# A minibinder meets cyclic pyranopterin monophosphate synthase

The target was cyclic pyranopterin monophosphate synthase: MELTHFNEEGRARMVEVTEKQETVRTAVAAGEITMRPETLELILDKKVAKGDVLAVAQVAGIMAAKKTGDLIPMCHPLNLTGVDISFTIKVPDTIEAKAKVTCVGKTGVEMEALTAVSVTLLTIYDMVKAVEKGMVIKNIRLLEKTGGKSGDYRREE

The starting design was a minibinder of 67 residues: GERTVDFPADTTPEQVQEAQREAGMSPAELGELSFSARPDRLTMHVPADIDDETLAALRRYAERLRR

The site on the target combined a helical surface, including D52, A55, Q58, V59, I62 and M63, with a strand running from T81 to I85 and a loop around K46. Every structure and outcome here came from computation, and none was confirmed by experiment.

At each step, a script made one or two substitutions in the parent sequence, meaning the best design so far. Residues below belong to the binder unless identified as the target's.

## The strand beside target V83 and D84

The first step was A37G, in the binder's second strand. The starting design could not be placed reliably on the target, so A37 had no contacts to describe. The substitution made for a better predicted binder and entered the parent sequence. The complex now had a defined arrangement, with a hydrogen bond between the backbones of G37 and target V83. Removing alanine's methyl group may have let the strands approach closely enough to pair.

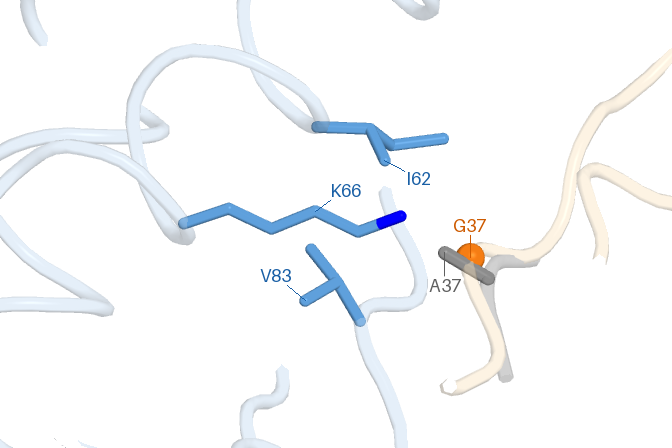
A37G near target I62, K66 and V83, with the old side chain in gray, the new in orange and target residues in blue. Dashes in these pictures mark polar contacts in a single prediction; only those that persist from model to model count as bonds in the text.

Next came L33M with R38W. L33, in a loop, grazed target Q58, while R38 on the second strand formed a salt bridge with target D84. Modelling suggested poorer binding, and the parent sequence stayed. The variant had no dependable placement. Tryptophan cannot replace arginine's positive charge, a plausible cost, although L33M may have contributed.

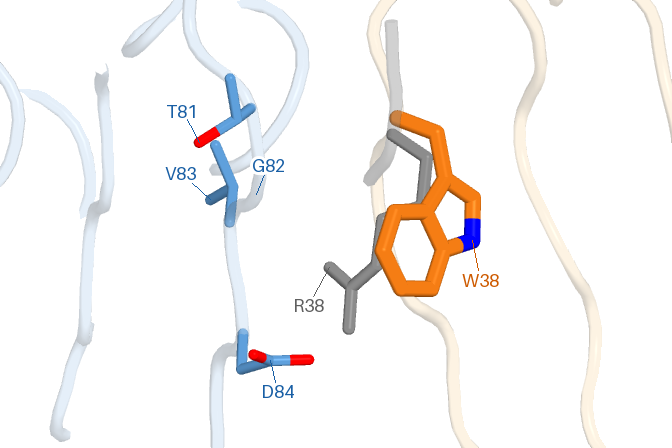
R38W alongside target T81, G82, V83 and D84.

## The helical face and its borders

T11D and Q20M changed two lightly engaged residues: T11, in a loop, brushed target V59 and M63, and Q20, in the first helix, brushed target D52 and A55. In sum, the prediction was a large setback, and the pair was dropped. No clear complex emerged. Aspartate may have been unwelcome beside nonpolar side chains, but this step could not separate the two substitutions.

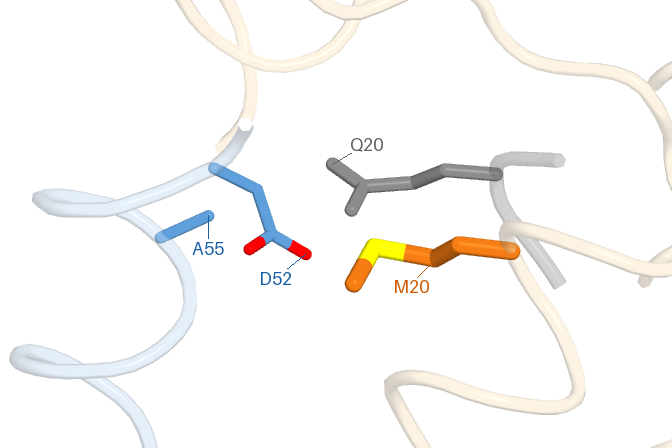
Q20M next to target D52 and A55.

P13F was paired with L42A. P13, in the first helix, rested against target V59, A60 and M63, and L42, in the third strand, against target V59 and I62. The variant was predicted to perform far worse than the parent sequence, and its position became uncertain. Phenylalanine could have crowded this hydrophobic patch, alanine could have left a hollow, or both.

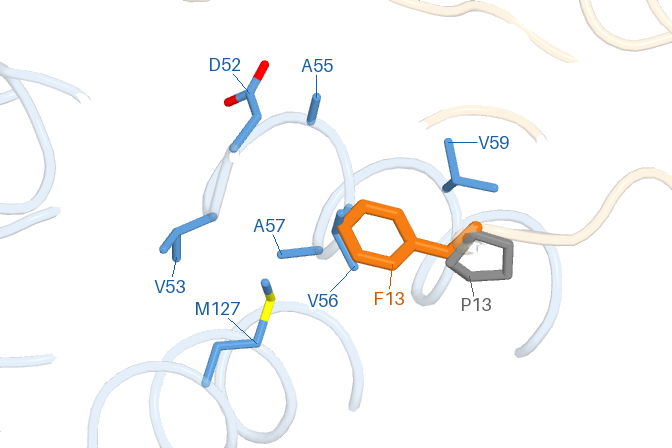
P13F, with the variant laid onto the earlier design's pose, near target A55, V56 and V59.

The following step combined P13M with F35V. Like P13, the second strand's F35 leaned on target V59. It also met target A55 and Q58, and its backbone hydrogen-bonded to the latter. The pair registered as strongly affinity-reducing in the prediction, leaving no trustworthy contacts. Losing either proline's rigidity or phenylalanine's broad surface might have loosened the fit.

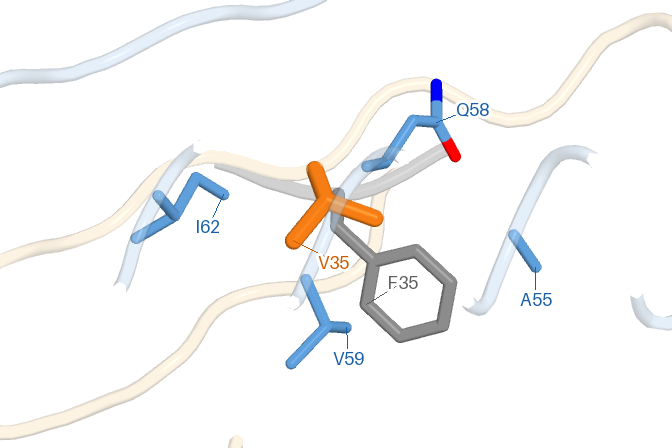
F35V facing target A55, Q58, V59 and I62.

F35Y and R38V then altered that same ring and the arginine paired with target D84. Together they made for a much worse predicted binder, with no settled place on the target. Tyrosine added a hydroxyl near a largely nonpolar surface and valine removed a charge, so either could have been responsible.

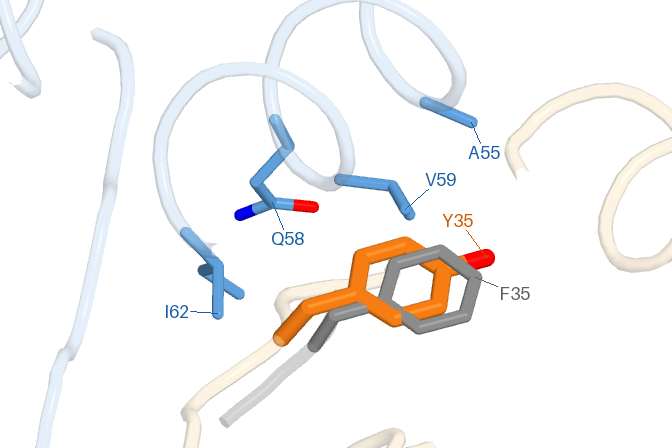
F35Y beside target A55, Q58, V59 and I62.

A9L came with Q17E. A9, in a loop, skimmed target K66, while Q17, in the first helix, lay against target V56 and hydrogen-bonded to the backbone of target K50. The calculation suggested far poorer binding and gave no reliable arrangement. Glutamate lacks glutamine's hydrogen bond donor and might have been repelled by target D52, though leucine's added bulk was another candidate.

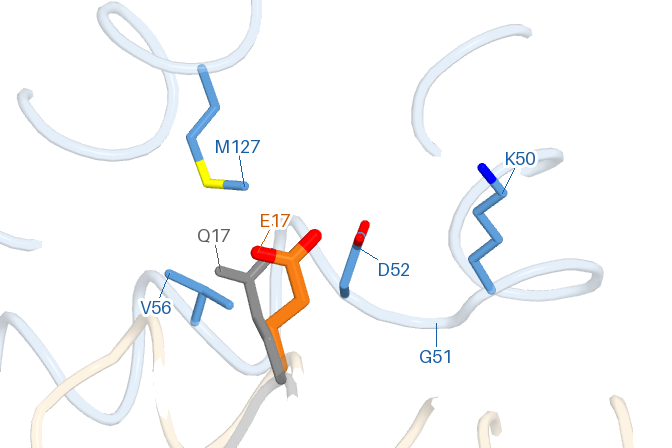
Q17E among target K50, G51, D52 and V56.

## The second strand and its surroundings

P39V changed the loop residue just beyond the second strand, where proline sat against target T81. The computed result was a setback, and the binder could no longer be positioned with confidence. Valine is also small and nonpolar, so the missing ingredient may have been proline's restraint on the backbone.

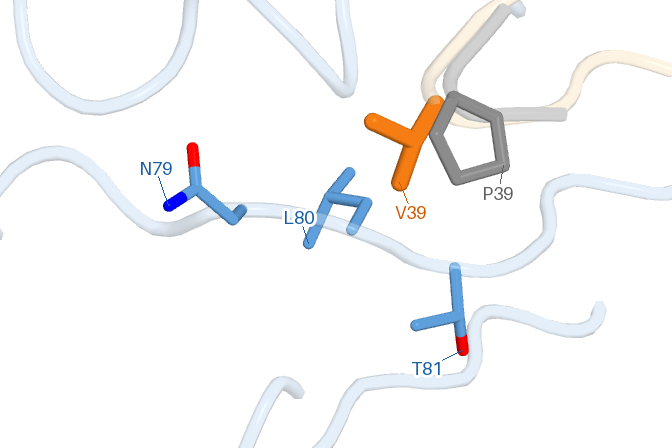
P39V near target N79, L80 and T81.

F35H replaced the ring lying across target A55, Q58 and V59. In the model, this variant performed worse than the parent sequence. Histidine still packed against target A55 and V59 and kept the backbone hydrogen bond, but traded packing against target Q58 for another hydrogen bond to it. The polar contact apparently did not repay the loss of hydrophobic surface.

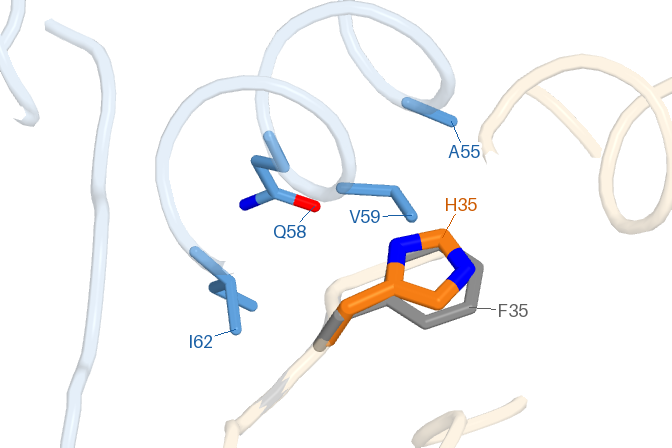
F35H with target A55, Q58, V59 and I62.

P27W and L42Y followed. P27, in the second helix, made glancing contact with target K46, and L42 nestled against target V59 and I62. The pair was predicted to be sharply affinity-reducing, and no convincing complex formed. Both substitutions introduced large aromatic rings, either of which might have disturbed the interface or the binder's own fold.

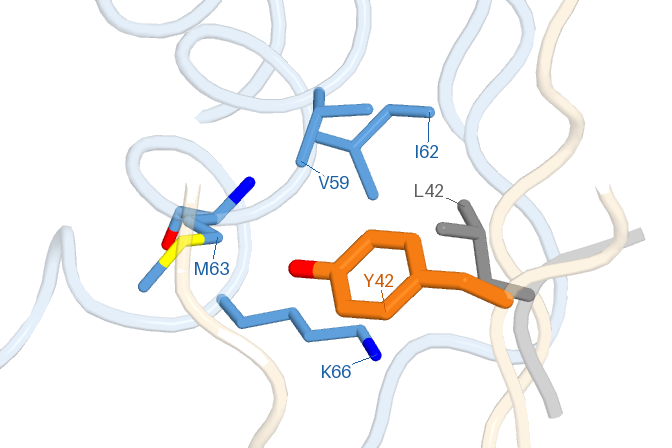
L42Y near target V59, I62, M63 and K66.

F35Y returned with R38L, again changing the ring on the target helix and the salt bridge to target D84. This made for a worse predicted binder. Y35 kept the contacts of phenylalanine, while L38 lost the salt bridge and made a backbone hydrogen bond to target K66. Tyrosine could therefore be accommodated, though not necessarily for free. The steeper fall with F35Y and R38V indicated that the side chain at 38 mattered.

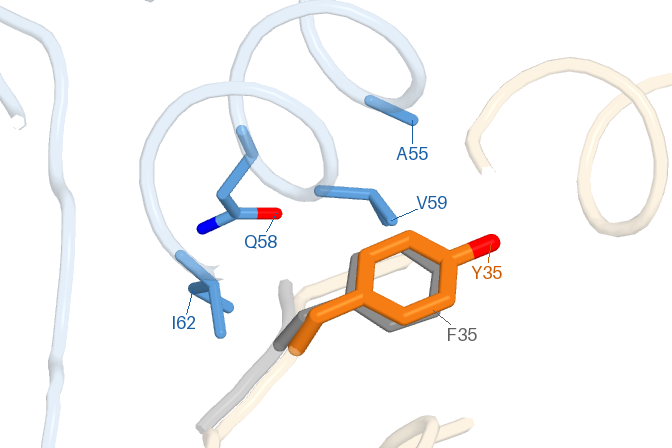
F35Y set against target A55, Q58, V59 and I62.

F35E and R38K revisited the same packing contact and salt bridge. Evaluating the model suggested far poorer binding, with the placement unresolved. Lysine preserved the positive charge, so suspicion fell more on glutamate, which is costly to bury against nonpolar residues. Neither substitution was tested alone, however.

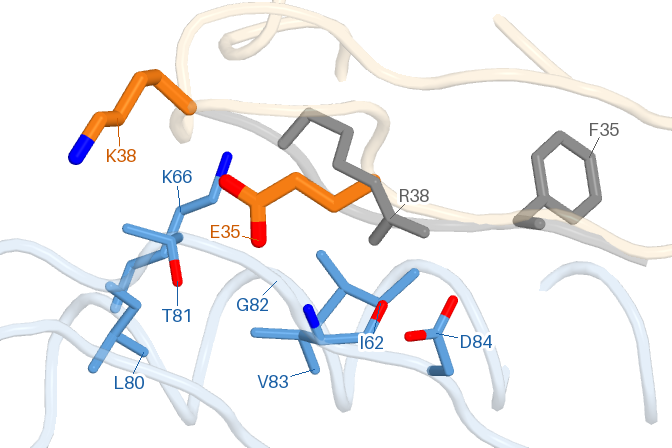
F35E and R38K, with the variant laid onto the earlier design's pose, near target I62, K66, V83 and D84.

F35W, on its own, enlarged the ring that met target A55, Q58 and V59. The prediction amounted to a large setback, with no well-defined binding arrangement. Being aromatic was evidently not enough. Taken with the histidine result, this suggested a space suited to both the size and the nonpolar character of phenylalanine.

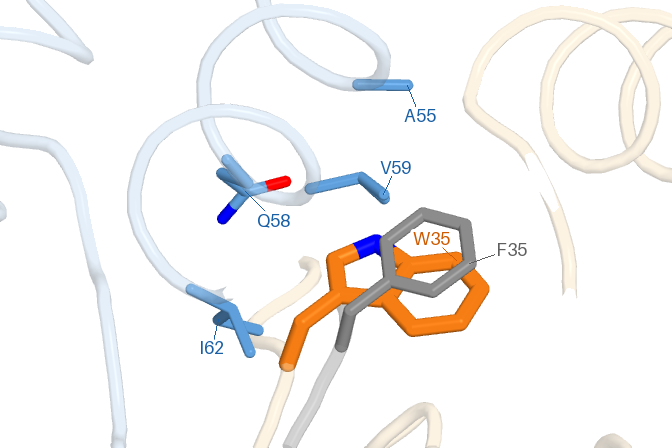
F35W next to target A55, Q58, V59 and I62.

G37I put a branched side chain on the residue whose backbone paired with target V83. The variant was predicted to perform far worse than the parent sequence. Like the original with alanine, it could not be placed reliably, supporting the idea that the close approach of the strands left no room for a side chain.

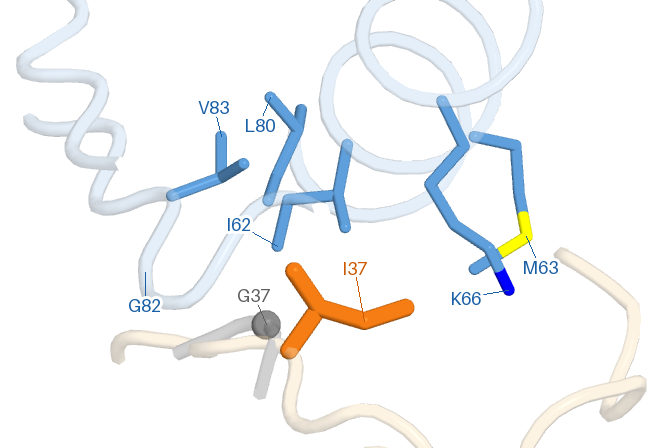
G37I among target I62, K66, G82 and V83.

## The rim from target L44 to D52

The parent sequence still carried only A37G when Q17W and G31L were tried. Q17 touched target V56 and bonded to the backbone of target K50, while G31, in the second helix, just reached target K46. The pair was computed to be affinity-reducing. W17 lay against target K50, G51 and V56, and L31 against target L44, but the hydrogen bond from position 17 disappeared, as did the one from the F35 backbone to target Q58. The added bulk may have nudged the binder out of register.

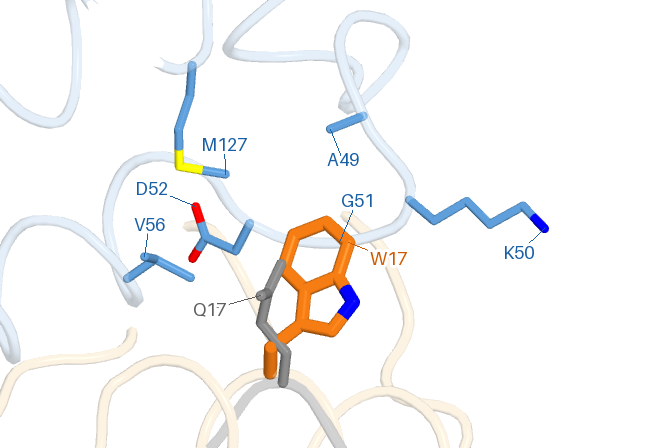
Q17W beside target K50, G51, D52 and V56.

L30R and G31Q changed neighbors in the second helix, where L30 leaned on target D52 and G31 grazed target K46. Together they made for a better predicted binder, and both joined the parent sequence. R30 still packed against target D52, while Q31 packed against target K46 and hydrogen-bonded to the backbone of target L44. Q17 lost its bond to target K50, so that bond appeared dispensable. Long polar side chains probably suited this charged rim, although neither substitution could take sole credit.

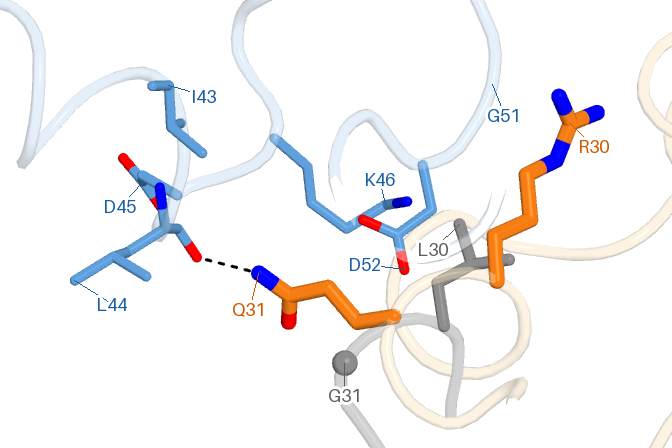
G31Q and L30R near target L44, D45, K46 and D52.

## Across the target's helix and strand

F35M and R38M were made in this updated parent sequence. F35 now rested on target A55 and V59 with its backbone bonded to target Q58, and R38 combined its salt bridge to target D84 with a backbone hydrogen bond to target K66. Modelling suggested far poorer binding and yielded no dependable contacts. Flexible, neutral methionine offered neither a flat ring nor a charge, and either absence could have mattered.

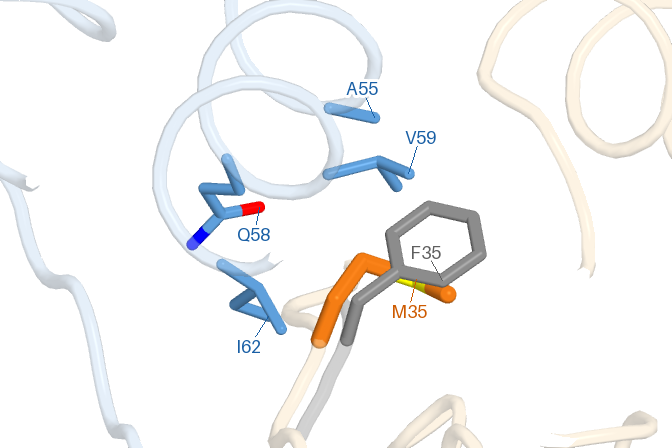
F35M facing target A55, Q58, V59 and I62.

F35Y was then combined with S36P, changing the ring on the target helix and a serine that hydrogen-bonded to target D84. The computed outcome was a large setback, and the binder's position became unclear. Proline removes both serine's hydroxyl and a backbone hydrogen bond donor, and it often distorts strands. It may have done so here, on top of any cost from tyrosine.

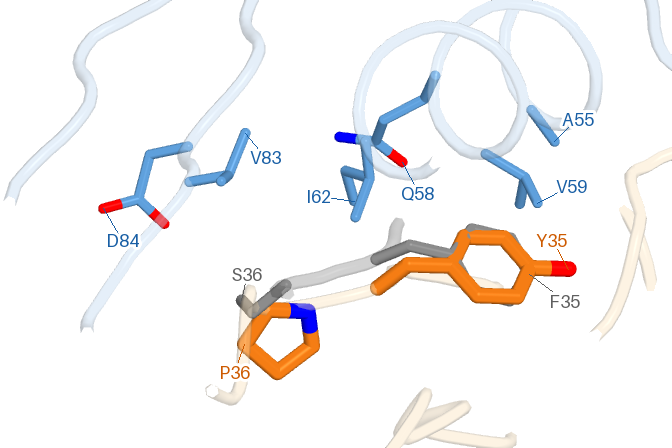
F35Y and S36P with target A55, Q58, V59, V83 and D84.

Q20M was tried again, this time with R67Q. Q20 lightly touched target D52, and R67, at the binder's end, had no consistent target contact. The variant was predicted to perform far better than the parent sequence, and both substitutions were kept. M20 packed against target D52 and A55, while Q67 remained unengaged. Elsewhere, R30 gained a salt bridge with target D52, Q31 settled against target L44 and L33 against target A55, and R38 lost its backbone bond to target K66.

The contacts made methionine the likelier contributor, perhaps by extending the hydrophobic patch, but its effect was not isolated. Its earlier showing could have reflected the accompanying T11D or the different parent sequence.

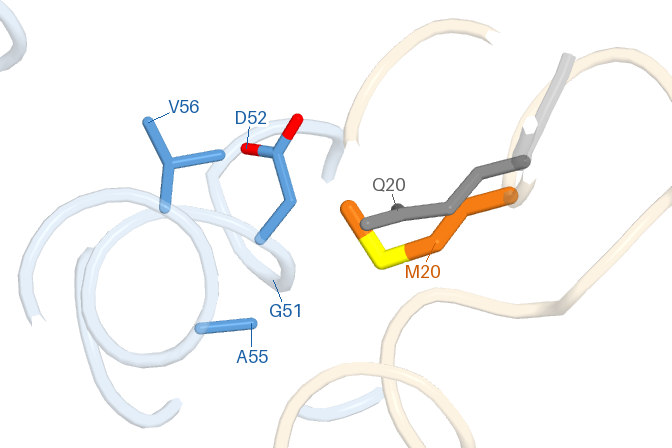
Q20M among target G51, D52, A55 and V56.

## What the target wants from a binder

The best design carried Q20M, L30R, G31Q, A37G and R67Q. It had a confidently modelled interface and was predicted to bind far better than the start.

Its sequence was: GERTVDFPADTTPEQVQEAMREAGMSPAERQELSFSGRPDRLTMHVPADIDDETLAALRRYAERLRQ

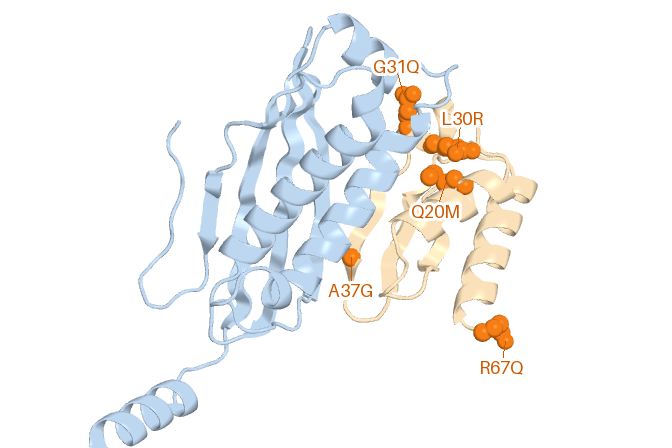
The whole final complex, with the target in pale blue, the binder in pale orange and side chains that differ from the start as orange spheres.

Along the target's strand, the predictions favored glycine at 37 for backbone pairing with target V83, and proline at 39 against target T81. The best design also retained S36 and R38 as polar partners for target D84, although these were only ever changed alongside other residues.

On the helical face, the predictions favored closely fitted nonpolar side chains. P13, V16, F35 and L42 gathered around target V59, while M20 and L33 covered target A55. No variant that replaced F35 matched its parent sequence. At the rim, the favored combination was polar, with Q17 and R30 engaging target D52, Q31 bonding to the target backbone at L44 and D45, and E32 pairing with target K46.

The clearest things to avoid, according to the predictions, were a side chain at 37, a larger or more polar ring at 35, and valine in place of P39. Paired substitutions also cautioned, less directly, against proline at 36, removing the charge at 38, and resizing P13 or L42.